Substitutions in a minibinder against a DUF302 domain-containing protein

The target is a DUF302 domain-containing protein from Desulfuromonadaceae.

Target sequence: MTQAEIYQATTNKTLIDYVAALDGAATRRGFTIHNRGNMAMAETYLAHNLPMPADFDLHMIQVCKPEKSSQSFQANIERAPLMPKFIMVFSKEGATRVRFLAYSKELISALVPGDAQFPESLVQTYAVIREMIDEAL

Starting binder sequence: MTLEEFLKELEEAKQQAQEIKKKAQTAPMAELKRKASNLEFDVARIQSRIKQGEDISPEEIASATAEFRRRRAELQKEYDILTQ

A model of the two together, with the target as the first chain:
């Protein structure tokens, strides 16, 4: 039984051009990149005196839809551990790779019990995120 | 400034930012690297909007050009200081 899946995609765009297109696709759907300016992990490690290889370019892209998330937290703050959404983008073997971890409706129900609306609401958000991932490719 | 001239300046800014980002490899250069990455991303966002067919007004072109020229100059100055 699969309780979580990693959505995978690939593009010939450079990583930065892909993330710029992703920002546009997210914005058109009312999403924002919450960690804009702090997406690049090589910069984070360098600030800690941990320089990474020259080809290390992992970006962690935290997307959120503020209107929906504000209402969701007001409905049930226990949703919080499942609310962060990160799209991982990195170069590998000459192409830009995209990874997005999503939980099944069944797992969401099990982790946040007694919340009849959250599992379907979160799965719908996952579908929108996959659409923006695909639009930006 | 024409759209063609603007697009050329955008690409030059992006290339300069990419060069500095690539060369920023020590802990004292971490903030420089972050600034270079932010300039690169901000330029790429405008390039993407234009590729998507958005109209960019002459006023927005002028504002973006001034902003990016300022950021390019500051980035280069900081790089030169840190690599002397």
């Amino acid at each position: 039984m699969t309780q979580a899946e990693i959505y995978q995609a690939t593009t010939n765009k450079t990583l930065i051009d892909y993330v710029a297109a992703l920002d546009g696709a997210a914005t058109r759907r009312g999403f924002t990149i919450h960690n804009r300016g702090n997406m690049a992990m090589a910069e984070t490690y360098l600030a800690h005196n941990l320089p990474m290889p020259a080809d290390f370019d992992l970006h962690m892209i935290q997307v959120c839809k503020p209107e929906k998330s504000s209402q969701s937290f007001q409905a049930n703050i226990e949703r919080a551990p499942l609310m962060p959404k990160f799209i991982m983008v990195f170069s590998k073997e000459g192409a830009t790779r995209v990874r997005f971890l999503a939980y099944s409706k069944e797992l969401i129900s099990a982790l946040v019990p007694g919340d009849a609306q959250f599992p379907e609401s979160l799965v719908q958000t996952y579908a929108v995120i996959r659409e923006m991932i695909d639009e930006a490719l | 400034m024409t759209l063609e001239e603007f697009l050329k300046e955008l690409e030059e800014a992006k290339q300069q930012a990419q060069e500095i980002k690539k060369k920023a490899q020590t802990a004292p250069m971490a903030e420089l690297k972050r600034k270079a990455s932010n300039l690169e991303f901000d330029v790429a966002r405008i390039q993407s909007r234009i590729k998507q067919g958005e109209d960019i007004s002459p006023e927005e072109i002028a504002s973006a050009t001034a902003e990016f020229r300022r950021r390019r100059a500051e980035l280069q100055k900081e790089y030169d200081i840190l690599t002397q």

Nothing here is measured experimentally; all structures and effects on binding are computational predictions.

1. Phe41Gln replaces a ring on the binder's second helix that rests against target Val19, Ala20, Asp23, Arg36 and Met39. Upon this substitution, the complex is predicted to form less readily. Gln41 keeps Val19 and Met39 and hydrogen-bonds to the backbone of target Ile16, while binder Asn38 settles against target Gly37. These gains probably cannot replace the ring's broad nonpolar coverage. The starting design remains the current lead.

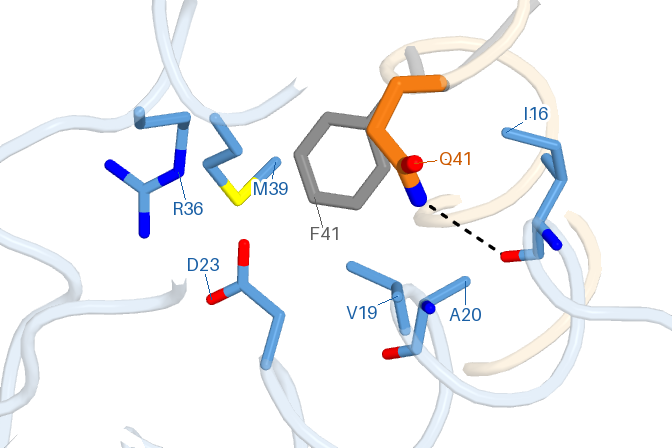
Phe41Gln, with the old side chain gray, the new one orange, and target Ile16, Val19, Ala20, Asp23, Arg36 and Met39 blue. Throughout, dashed lines are the polar contacts of just the one model drawn; the description keeps to bonds found in a majority of the models.

2. The binder is changed by Ala27Ser at the start of the second helix, where alanine touches target Asn49. What follows for predicted binding is severe impairment. The variant cannot be placed reliably on the target, so no contacts explain the loss. A polar hydroxyl may suit this spot poorly. Ala27 stays.

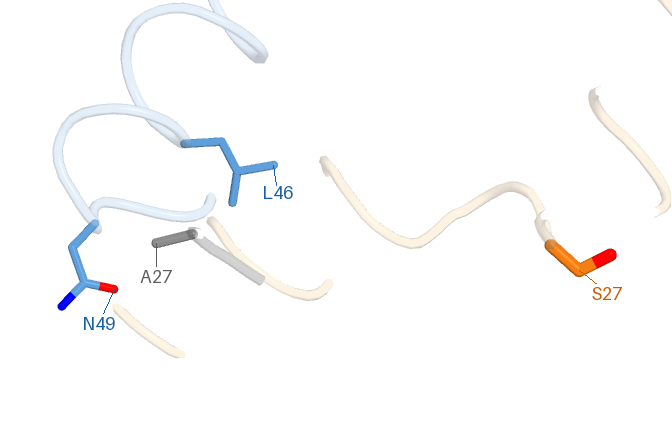
Ala27Ser, overlaid on the earlier design's pose, with target Leu46 and Asn49.

3. Phe41Ile puts a branched aliphatic side chain in place of the ring that covers target Val19, Ala20, Asp23, Arg36 and Met39. The prediction for this variant: it binds the target worse. Ile41 trades that whole patch for target Ile16. Binder Arg34 and Arg45 pick up target Gly37 and Gly24, respectively, and Arg45 is no longer close to target Arg36, but binder Ser48 loses target Ala20. Hydrophobicity without the ring's reach seems insufficient, and Phe41 is kept.

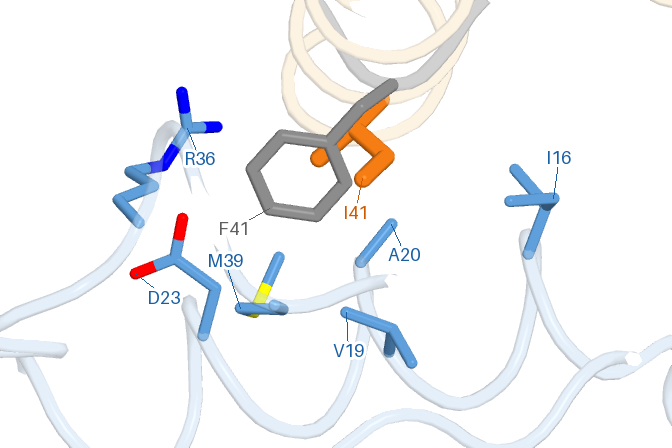
Phe41Ile with target Ile16, Val19, Ala20, Asp23, Arg36 and Met39.

4. Ala27Ile enlarges the small binder side chain lying against target Asn49. With this substitution, the modelled complex forms less readily. Ile27 still meets Asn49, but binder Ala30 loses target Ala47 and binder Arg45 loses target Ala20. The branched bulk may shift how the helix sits on the target. The current lead is unchanged.

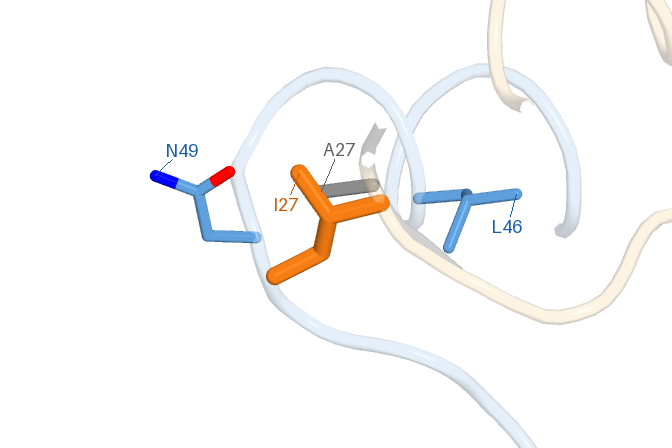
Ala27Ile beside target Leu46 and Asn49.

5. The binder is changed by Glu40Lys, reversing the charge of a second-helix residue that leans on target Ile16. The computed consequence is impaired binding. Lys40 only grazes Ile16, which binder Phe41 now contacts. Poorer packing at position 40 is a plausible cause, although the positive charge may also matter. Glu40 stays.

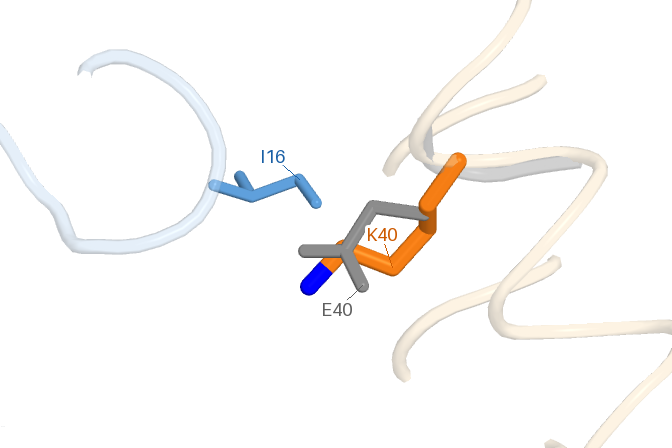
Glu40Lys next to target Ile16.

6. Asn38Met lengthens a second-helix residue that only brushes target Gly37. For this variant, the expectation is that it binds about as well as the current lead. Met38 lies against target Arg36 and Gly37, but the added contact with this loop apparently brings little, perhaps because holding a flexible side chain still has a cost. The substitution is not carried forward.

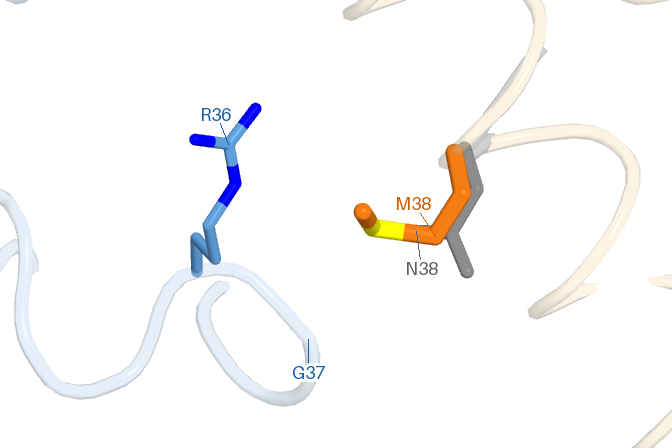
Asn38Met with target Arg36 and Gly37.

7. Arg45Pro removes a second-helix arginine that touches target Ala20, forms a salt bridge with target Asp23 and sits near the like charge of target Arg36. Upon this substitution, the complex is predicted to form far less readily. No dependable bound arrangement emerges. Proline lacks the backbone amide hydrogen needed within a helix, so it probably distorts the main binding helix. The variant is set aside.

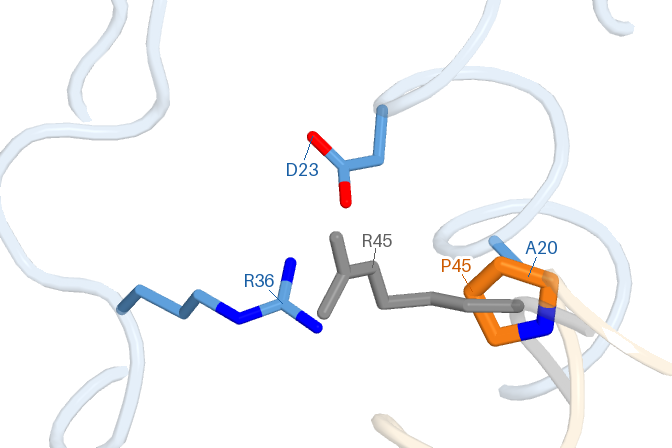
Arg45Pro with target Ala20, Asp23 and Arg36.

8. The binder is changed by Thr26Val in the loop before the second helix, where threonine makes glancing contact with target Leu46. No net effect on binding is predicted. Val26 is just as marginal a neighbor of Leu46, suggesting that swapping a hydroxyl for a methyl here buries little extra surface. The current lead keeps Thr26.

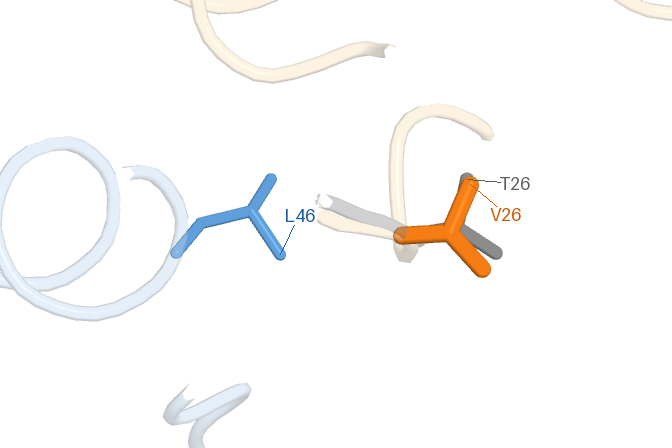
Thr26Val near target Leu46.

9. Arg34Leu takes the charge from a second-helix residue that skims target Gly37, Asn38 and Glu43. Here is how the variant comes out: it is expected to bind worse. Leu34 skims the same residues, so the contacts do not explain the result. Lost long-range attraction to the acidic Glu43 is one possibility. Arg34 is retained.

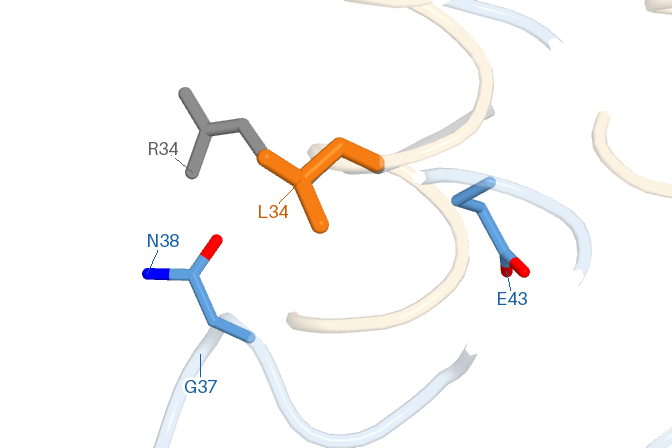
Arg34Leu with target Gly37, Asn38 and Glu43.

10. Phe41Trp enlarges the binder ring seated among target Val19, Ala20, Asp23, Arg36 and Met39. Upon this substitution, the computed complex forms less readily. Trp41 keeps all those neighbors and reaches target Ile33, and binder Arg45 now presses against target Arg36. The larger ring may fit with some strain, or the closer positive charges may offset the extra packing. Phe41 stays.

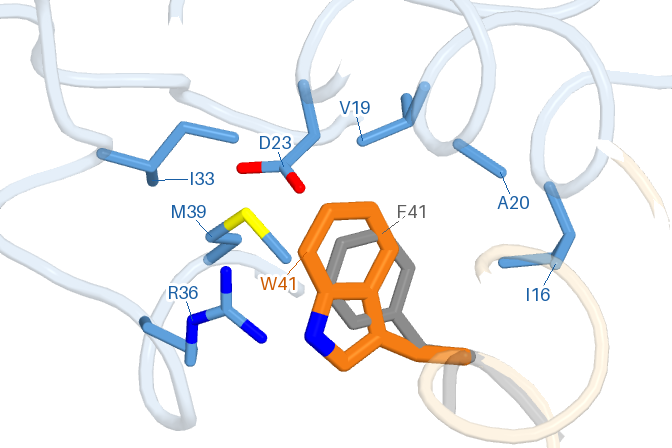
Phe41Trp among target Ile16, Val19, Ala20, Asp23, Ile33, Arg36 and Met39.

11. The binder is changed by Arg45Val, replacing the arginine that contacts target Ala20 and pairs with target Asp23 close to target Arg36. What follows for predicted binding is enhancement. Val45 keeps the Ala20 contact, while both the salt bridge and the like-charge encounter disappear. Relief from repulsion probably outweighs the lost pairing, and valine, unlike proline, preserves the helix's backbone hydrogen bonding. This variant becomes the current lead.

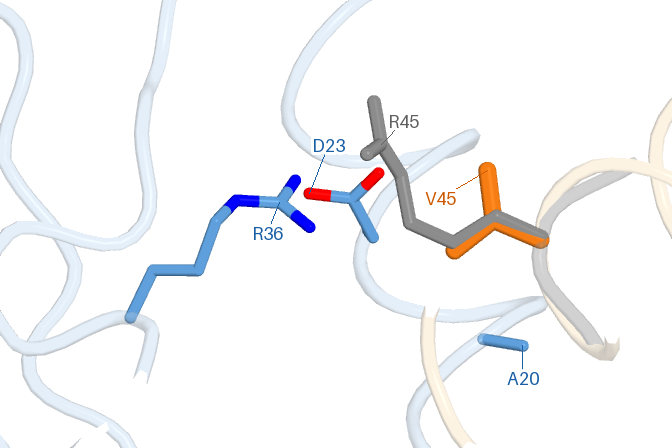
Arg45Val with target Ala20, Asp23 and Arg36.

12. Phe41His puts a smaller, polar ring where phenylalanine meets target Val19, Ala20, Asp23, Arg36 and Met39. The prediction for this variant: it binds far worse than the current lead. His41 retains Val19, Asp23 and Met39 and hydrogen-bonds to Asp23, but gives up Ala20 and Arg36; binder Ser48 also loses target Ala20. Taken with the glutamine, isoleucine and tryptophan variants, this suggests that the patch favors both the size and the nonpolar face of phenylalanine, which is kept.

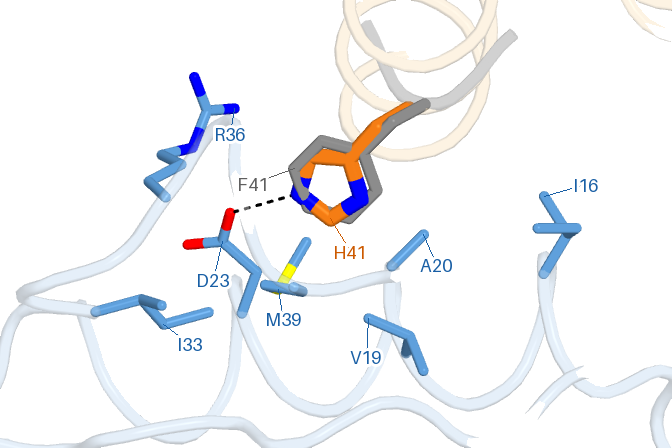
Phe41His among target Ile16, Val19, Ala20, Asp23, Ile33, Arg36 and Met39.

13. Lys14Glu reverses the charge of a first-helix residue that forms a salt bridge with target Asp17. Upon this substitution, the complex is expected to form much less readily. Glu14 now places a negative charge beside Asp17. Binder Arg34 gains a hydrogen bond to target Asn38, and binder Asn38 closes on target Gly37, but turning attraction into repulsion likely dominates. Lys14 stays.

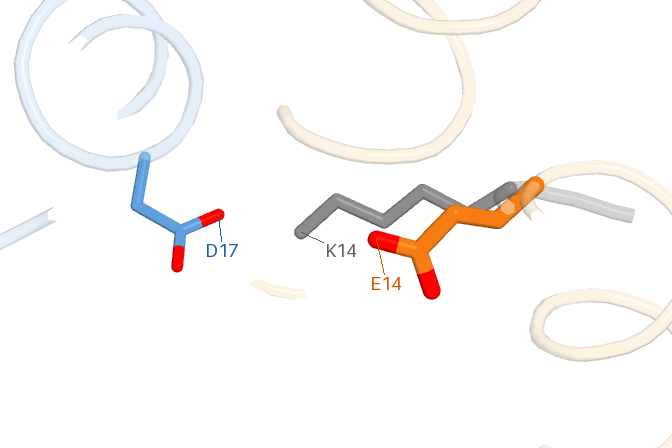
Lys14Glu beside target Asp17.

14. The binder is changed by Glu40Leu, at the glutamate that rests on target Ile16. The modelled result is no net change in binding. Leu40 maintains the Ile16 contact. Since leucine is tolerated and lysine, which loosens that contact, is not, packing may matter more here than a negative charge. The current lead keeps Glu40.

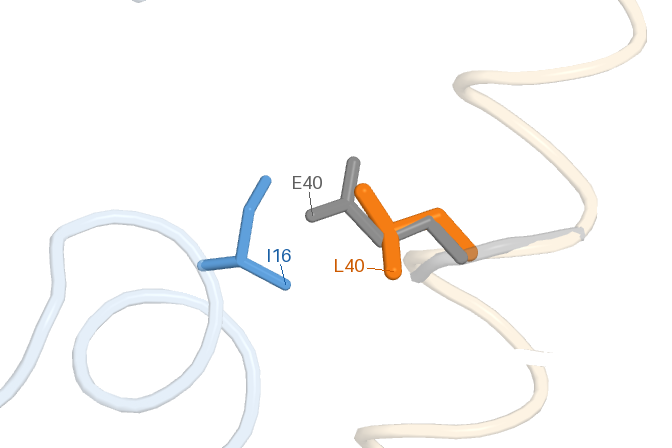
Glu40Leu next to target Ile16.

15. Ala24His introduces a ring into the loop after the binder's first helix, where alanine scarcely reaches target Leu46. This variant is computed to bind the target far worse. Its position on the target is too uncertain for contacts to be read. The larger side chain may disturb the turn between the helices, though this is conjecture. Ala24 is retained.

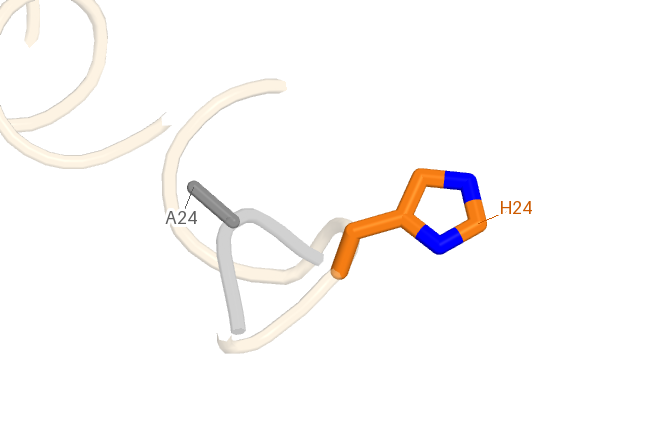
Ala24His, with no target residue near enough to be drawn.

16. Ala27Pro replaces the alanine that touches target Asn49 at the head of the second helix. Upon this substitution, the complex is predicted to form more readily. Pro27 also touches Asn49, so no new contact accounts for the gain. Proline often suits the first turn of a helix and may steady this one without serine's polarity or isoleucine's branching. The variant, which also carries Val45, becomes the current lead.

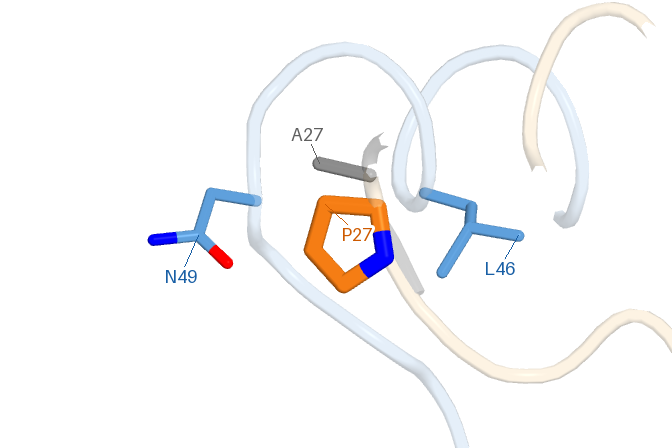
Ala27Pro beside target Leu46 and Asn49.

17. The binder is changed by Lys23Leu at the end of the first helix, where lysine has no lasting contact with the target. What follows for computed binding is no net effect. Leu23 likewise finds no consistent partner, which is probably why losing the charge matters so little. Lys23 stays.

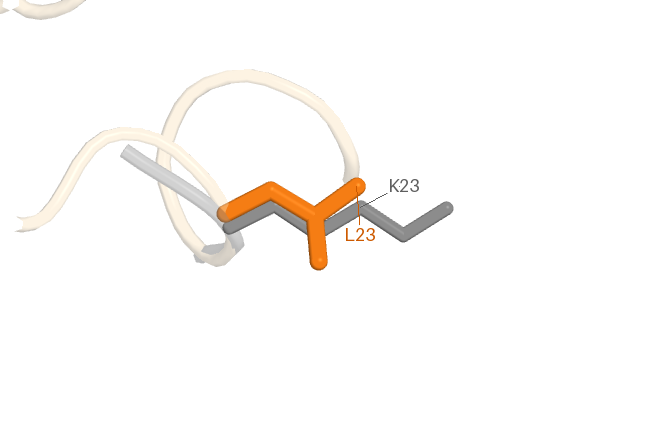
Lys23Leu, with no target residue near enough to be drawn.

18. Ser37Asn alters a second-helix serine that hydrogen-bonds to target Glu43. The prediction for this variant: it binds the target far better. Asn37 hydrogen-bonds instead to His59, on a target strand. Binder Arg34 now lies against target Glu43, and binder Asn38 hydrogen-bonds to the backbone of target Gly37. The longer amide seems to reach a partner that serine cannot, while helping its neighbors seat. This variant becomes the current lead.

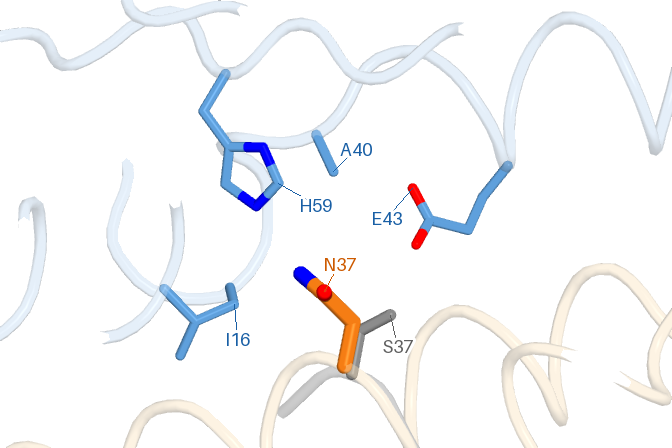
Ser37Asn with target Ile16, Ala40, Glu43 and His59.

19. Lys33Ala shortens a second-helix lysine that runs along target Glu43 and Leu46. Upon this substitution, the modelled complex forms about as readily as before. Ala33 makes only faint contact with either residue, suggesting that the lysine's packing adds little on balance. The current lead keeps Lys33.

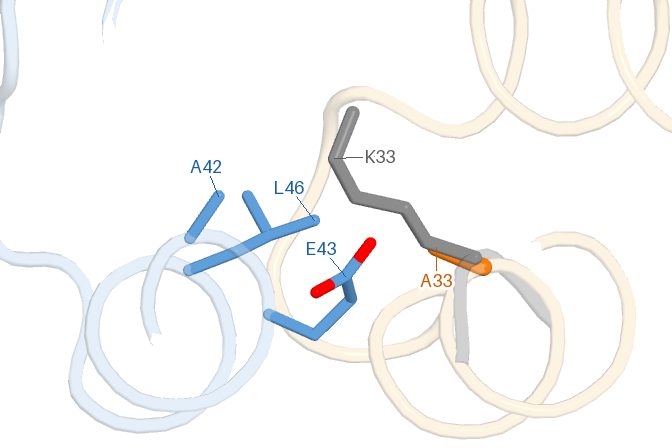
Lys33Ala with target Ala42, Glu43 and Leu46.

The best design overall combines Ala27Pro, Ser37Asn and Arg45Val. It is predicted to bind far better than the starting design, and its interface is modelled with confidence. In this complex, binder Val45 touches target Asp23 as well as Ala20, and binder Asp42 forms a salt bridge with target Arg36.

Final binder sequence: MTLEEFLKELEEAKQQAQEIKKKAQTPPMAELKRKANNLEFDVAVIQSRIKQGEDISPEEIASATAEFRRRRAELQKEYDILTQ

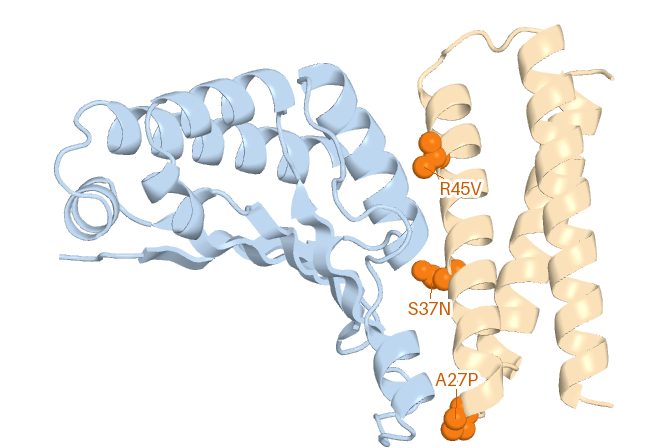
The whole final complex, with the target pale blue, the binder pale orange and the side chains that differ from the start as orange spheres.

Against this target, the predictions favor an interface carried mainly by the binder's second helix. Position 41 calls for phenylalanine over target Val19, Ala20, Asp23, Arg36 and Met39. Position 37 is best served by asparagine reaching target His59, and position 45 by a compact, uncharged side chain such as valine against target Ala20. Proline suits the start of the helix at position 27, arginine is preferred to leucine at 34, and position 40 accepts glutamate or leucine against target Ile16. On the first helix, a positive charge at position 14 complements target Asp17.

The predictions disfavor glutamine, histidine, isoleucine or tryptophan at binder position 41, glutamate at 14, lysine at 40, serine or isoleucine at 27, histidine in the loop at 24, and proline within the helix at 45. They are indifferent to the substitutions tried at 23, 26, 33 and 38. Extra contact alone does not improve predicted binding; the target appears to favor side chains of matching size, well-placed hydrogen bonds and like charges kept apart.